A helical minibinder on the surface of CutA

The binder covers a patch of CutA, a divalent-cation tolerance protein from Bacteroidota, where the start of the chain meets two helices, a strand and the loop that follows it. Nonpolar side chains lie here beside exposed backbone and a few polar groups.

Target sequence: MVLLHIVSNDVKQANQIADFLVENKLVLNAVFVEQVRTRKRGDNGNLLTENQTLIIGKTKALLFNDIDKKLRDRYGDKMPELYSVPIVNMDWQQADELVNETVSI

Starting binder, 93 residues: SIRKELISILNKLIKFIKSNGNSKKIKKLIKKVKKVKKIAKNAKSLKEKRKEIGMKLLSEIGKAAVKDGFPFDFFAEADKYVVEVYKVLHKLN

All structures here are models, and computation, not experiment, decides whether an edit strengthens binding, weakens it or leaves it alone.

The binder's third helix follows the target from P86 to W92. Its fourth helix runs from target F64, L62 and A61, past M1, to D96, V99 and N100. Each step edits the binder and is compared with the reference, the best design so far, which is initially the starting binder.

The first step makes D79→E and K80→Q in the fourth helix. D79 hydrogen-bonds to the backbone of target M1 and A61, and K80 rests on target L62. The variant underperforms in silico. E79 keeps the hydrogen bonds and Q80 still meets L62, but binder L58, A65 and Y86 each lose some packing. The longer acid may reach the same backbone only by shifting the binder.

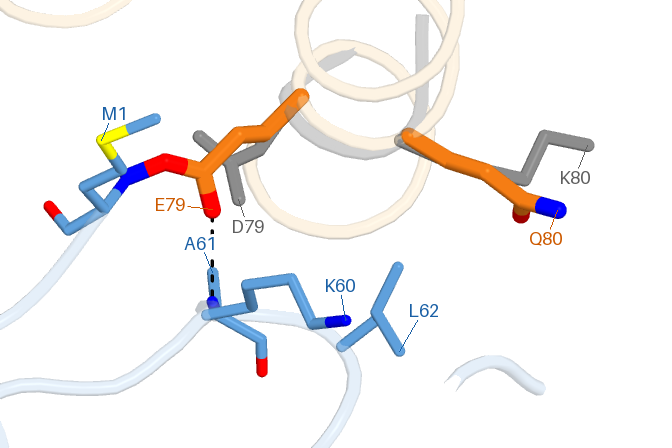
D79→E and K80→Q beside target M1, A61 and L62, with old side chains gray, new ones orange and target residues blue. Here and below, any dashes link polar atoms that lie close in one sampled model; only those that persist from model to model count as bonds in the text.

Next come F75→A and A76→M. The F75 ring lies against target V2, A61 and P86, while A76 fits beside target A61 and L62. The predicted effect is negative. A75 makes no lasting contact, and M76 trades target L62 for N65. Extra bulk next door apparently cannot replace a ring that bridges separate stretches of the target.

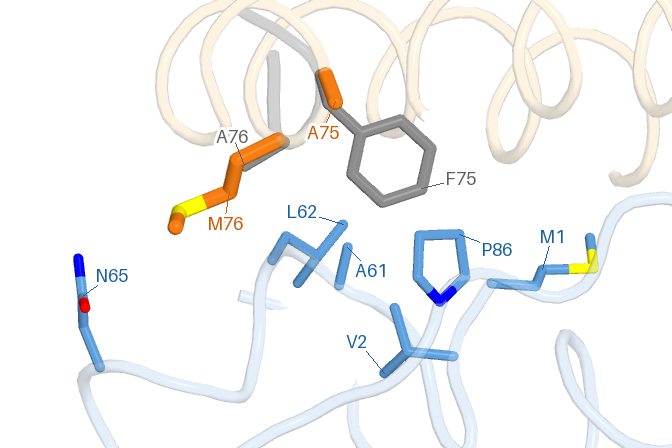
F75→A and A76→M with target V2, A61, L62, N65 and P86.

R50→K and L89→P alter residues that touch target W92 from the third and fourth helices, respectively. This pair comes out far behind in the prediction. No reliable bound arrangement emerges. Proline is the likelier cause, since it interrupts a helix's backbone hydrogen bonds, whereas lysine preserves the charge of arginine.

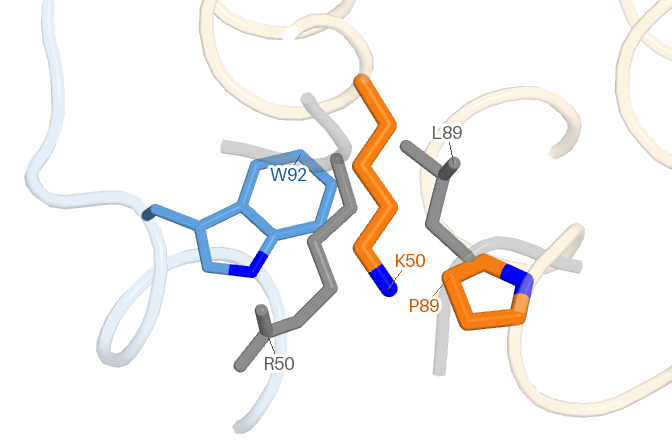
R50→K and L89→P beside target W92.

The next step combines K51→F, at a lysine lying on target W92, with V83→D, at a valine touching target K60 and V99. It is predicted to diminish binding. Both new residues keep those partners, but binder H90 loses its hydrogen bond to target N100. D83 forms no salt bridge with K60, so it may pay for shedding water beside V99 with little in return.

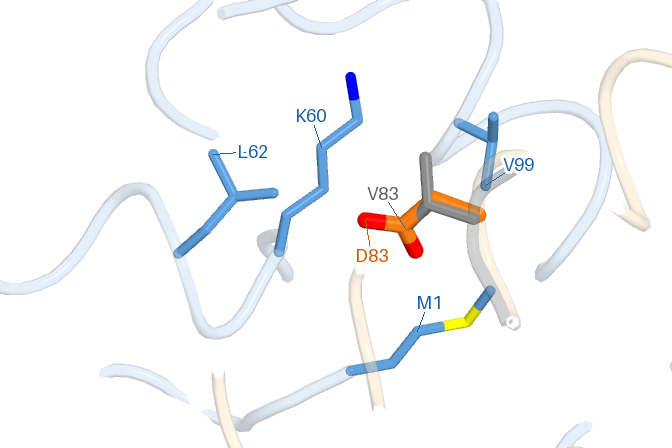
V83→D among target M1, K60, L62 and V99.

D79→T replaces the aspartate bonded to the backbone of target M1 and A61, and L89→K replaces the leucine on target W92. The variant underperforms severely in silico, and its placement on the target is uncertain. Threonine may be too short to keep the backbone bonds, and lysine adds charge at a nonpolar contact. Either could be responsible.

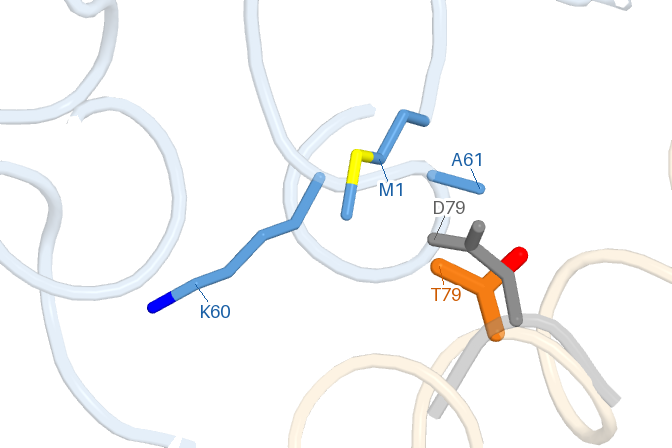
D79→T, laid onto the reference pose, with target M1, K60 and A61.

F75→I exchanges the ring on target V2, A61 and P86 for a branched chain, while K87→Y changes a neighbor of target V99. The design comes out behind in the prediction. Y87 retains V99 and hydrogen-bonds to target K60, but I75 has no stable partner. As with alanine, nonpolar character alone seems insufficient at position 75 without the reach of the ring.

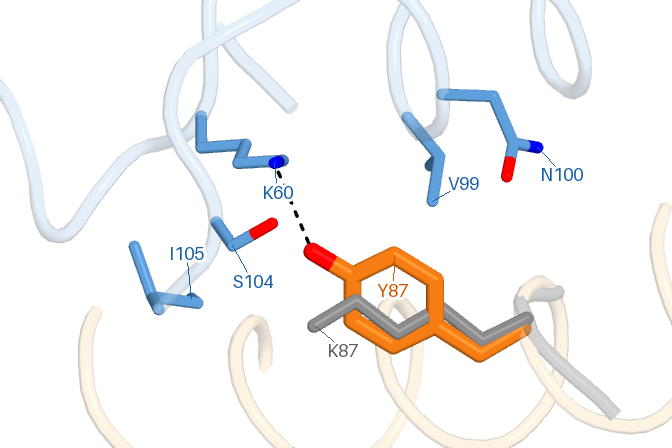
K87→Y with target K60, V99, N100 and I105.

Y86→F and H90→R lie toward the end of the fourth helix. Y86 sits among target M1, W92, A95 and V99, and H90 hydrogen-bonds to target D96 and N100. Predicted binding is essentially unchanged, and the starting binder remains the reference. F86 keeps the same partners, suggesting that the ring matters more than its hydroxyl. R90 forms a salt bridge with D96, perhaps offsetting the hydrogen bonds lost there and at binder S59 and N93.

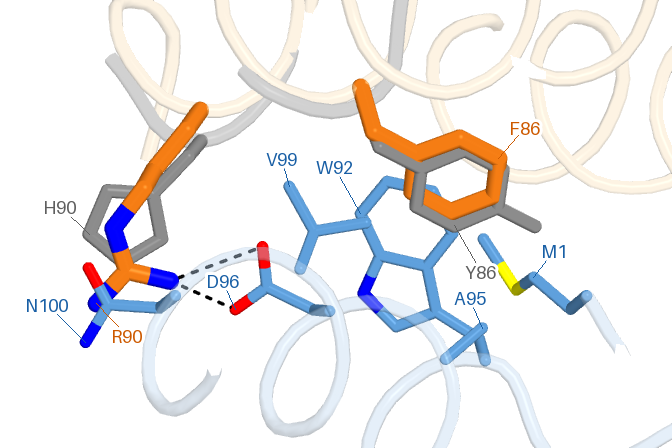
Y86→F and H90→R with target M1, W92, A95, D96, V99 and N100.

R50→M and E77→L turn two charged residues nonpolar. R50 leans on target W92, whereas E77 only grazes target L62. The variant outperforms the reference in silico, and both edits are carried forward. M50 stays on W92 and L77 remains peripheral, while binder F72 gains target A61 and binder N93 loses its bond to target D96. Methionine may suit the indole of W92 better than arginine does, although the two edits' contributions cannot be separated.

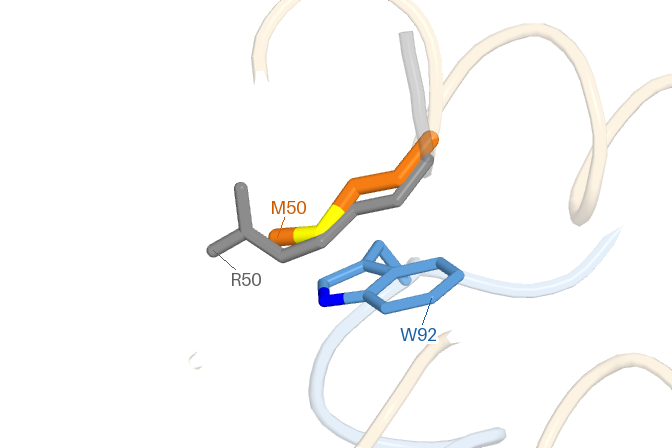
R50→M beside target W92.

In the new reference, F72 touches target A61 and F64, and A76 touches target A61 and L62. The edits F72→V and A76→M have a negative predicted effect. M76 keeps the alanine's partners, but V72 no longer holds steadily to the target. Valine is probably too short to replace the contact between two aromatic rings.

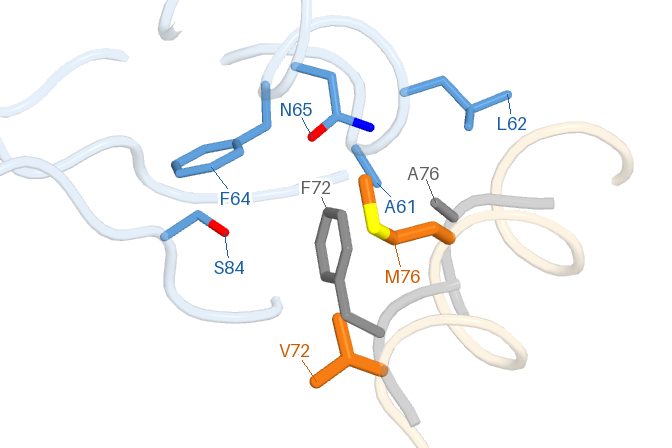
F72→V and A76→M with target A61, L62, F64 and N65.

L58→Q changes a third-helix leucine set against target M1, N89 and M90, and H90→R again replaces the histidine bonded to target D96 and N100. Together they are predicted to diminish binding. R90 pairs with D96 as before, but Q58 merely brushes the surface, and binder S59 loses its hydrogen bonds to target V88 and N89. Since R90 is tolerated alongside F86, suspicion falls on the polar glutamine in a largely nonpolar site.

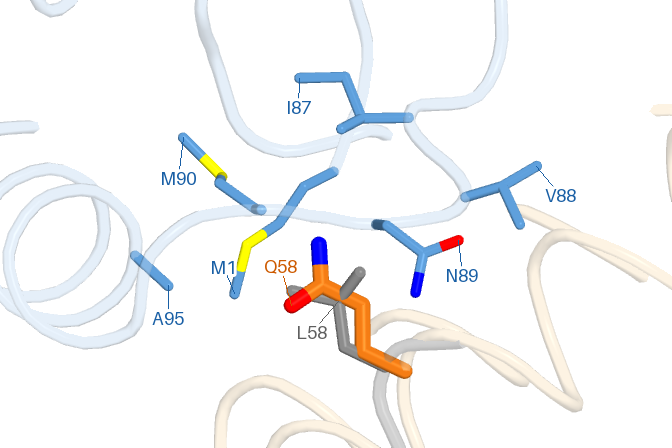
L58→Q among target M1, I87, V88, N89 and M90.

The following step pairs K63→M, at a lysine just within reach of target V88, with Y86→A, at the ring among target M1, W92, A95 and V99. It underperforms in silico. M63 settles against V88, but A86 loses M1 and A95, and binder M50 leaves W92. The space vacated by the ring probably costs more than the methionine returns.

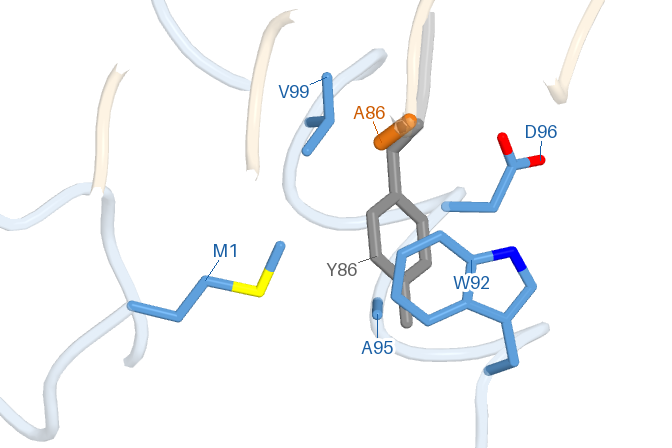
Y86→A with target M1, W92, A95 and V99.

V83→M lengthens the residue facing target K60 and V99, while H90→S shortens the one bonded to target D96 and N100. The predicted effect is strongly negative. M83 additionally reaches target M1, but S90 scarcely meets D96, and binder M55, L58 and S59 all lose contacts. Missing hydrogen bonds at position 90 and crowding at 83 could both contribute.

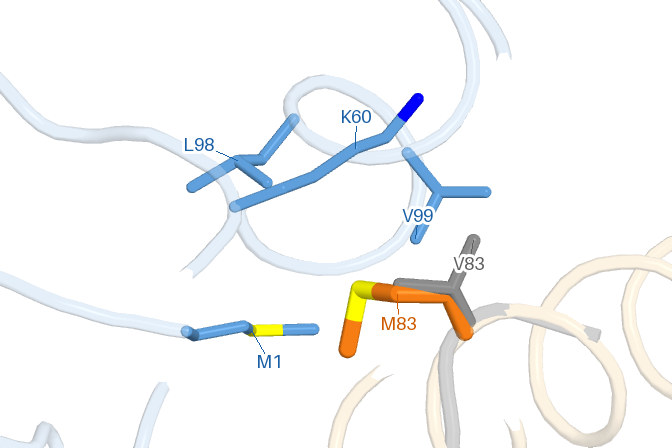
V83→M with target M1, K60, L98 and V99.

A76→I and L89→I put isoleucine in place of the alanine on target A61 and L62 and the leucine on target W92. The variant falls far behind in the prediction. I89 still meets W92, but I76 keeps only L62, and binder F72 also parts from A61. A branched side chain at 76 may hold the helix away, though these modest contact changes do not fully explain so large a drop.

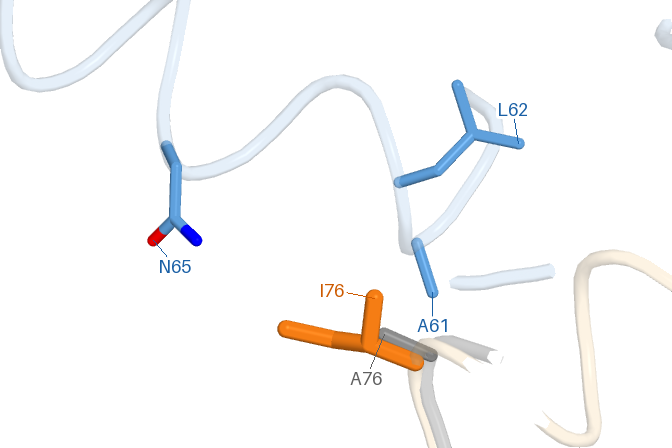
A76→I beside target A61, L62 and N65.

G62→I adds a side chain where the third helix passes lightly over target P86, I87 and V88, and K87→Y revisits the lysine on target V99. This combination underperforms in silico. I62 meets V88, and Y87 hydrogen-bonds to target K60 and the backbone of I105. However, binder M50 and L58 lose packing, suggesting that bulk at the glycine displaces the third helix.

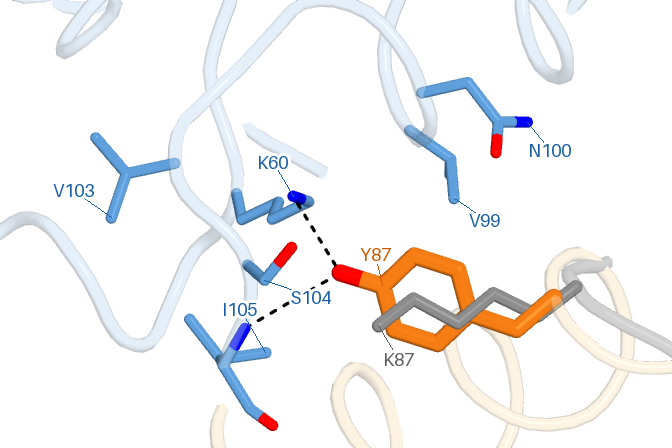
K87→Y with target K60, V99, S104 and I105.

A65→I and V83→W enlarge two small residues, the first touching target P86 and the second target K60 and V99. They are predicted to diminish binding greatly. Both keep their partners, and W83 adds target I105, yet binder M55 leaves target W92 and binder S59 loses its hydrogen bonds to the target. The larger side chains may act as wedges, gaining contact locally while loosening the fit elsewhere.

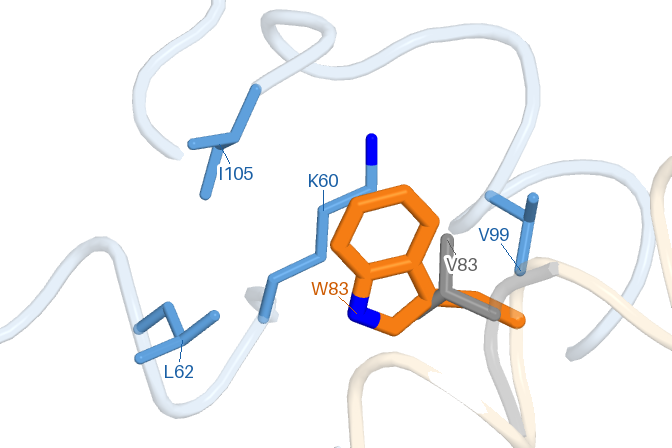
V83→W among target K60, L62, V99 and I105.

Another step joins G62→I, at the glycine skimming target P86 to V88, with Y86→A, at the ring on target M1, W92, A95 and V99. The result trails far behind in the prediction, with no dependable model of the complex. Each edit has already appeared in a weaker-ranked pair, and together they plausibly disturb both contact helices.

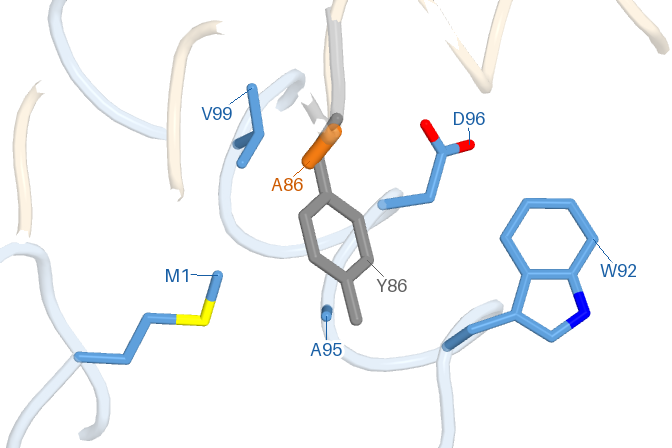
Y86→A beside target M1, W92, A95, D96 and V99.

L58→P and L89→Y replace two leucines, one against target M1, N89 and M90 and the other against target W92. The predicted effect is large and negative. The binder cannot be placed with confidence, so its new contacts are unknown. Proline probably distorts the third helix while removing the leucine's packing, and tyrosine may add a penalty of its own.

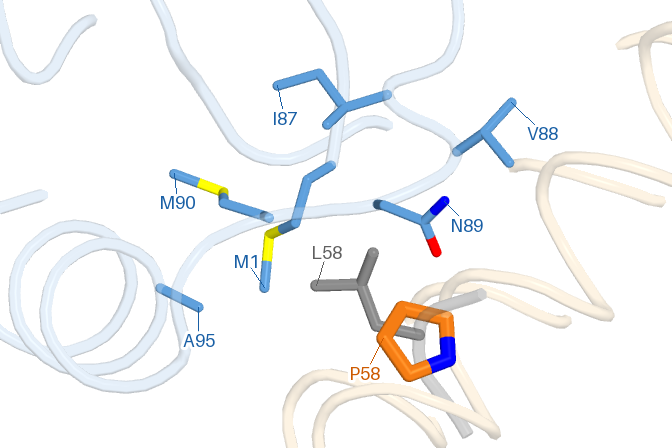
L58→P with target M1, I87, V88, N89 and M90.

M50→Y and M55→R change two third-helix methionines that both lie on target W92. The pair is predicted to boost binding and becomes the reference. Y50 and R55 keep that contact and binder N93 joins them, although binder S59 loses its bond to target N89. An aromatic ring and a flat, positively charged guanidinium can each associate favorably with tryptophan, which may explain the gain, but neither edit is tested alone.

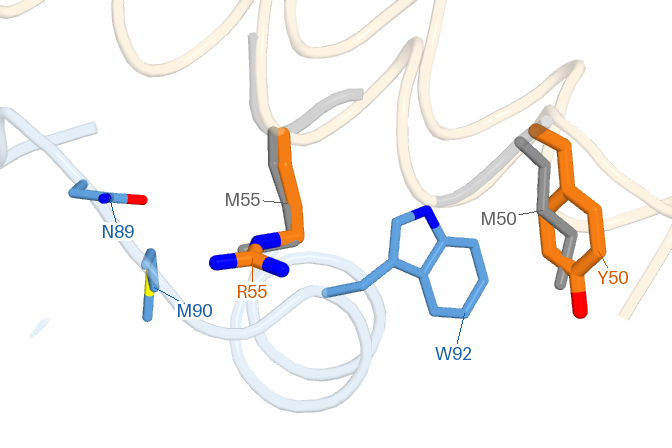
M50→Y and M55→R with target N89, M90 and W92.

This design is the best overall. It differs from the start by R50→Y, M55→R and E77→L, outperforms it in silico, and has a confidently modelled interface.

Final binder: SIRKELISILNKLIKFIKSNGNSKKIKKLIKKVKKVKKIAKNAKSLKEKYKEIGRKLLSEIGKAAVKDGFPFDFFALADKYVVEVYKVLHKLN

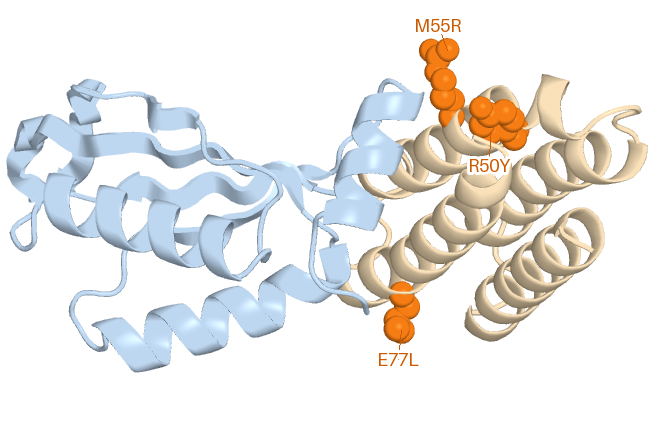
The final complex, with the target pale blue, the binder pale orange and side chains that differ from the start as orange spheres.

The predictions favor a binder that surrounds target W92 while preserving a close fit elsewhere, although paired edits make each positional preference an inference. Binder Y50, K51 and R55 supply broad or long side chains for that tryptophan. Aromatic rings are favored at binder 72 for target F64, at 75 for target V2, A61 and P86, and at 86, where tyrosine or phenylalanine spans target M1, W92, A95 and V99. Leucine suits binder 58, against target M1 and M90, and is best retained at 89, where every replacement belongs to a pair that falls far behind.

Among polar contacts, the predictions favor binder D79 for the backbone of target M1 and A61, binder S59 for the backbone of target V88, and histidine or perhaps arginine at binder 90 for target D96 and N100. They disfavor proline within the contact helices, trimming the aromatic rings, polar replacements at binder 58 and 83, and added bulk at binder G62, A65, A76 and V83, where small side chains appear to let both helices lie close to CutA.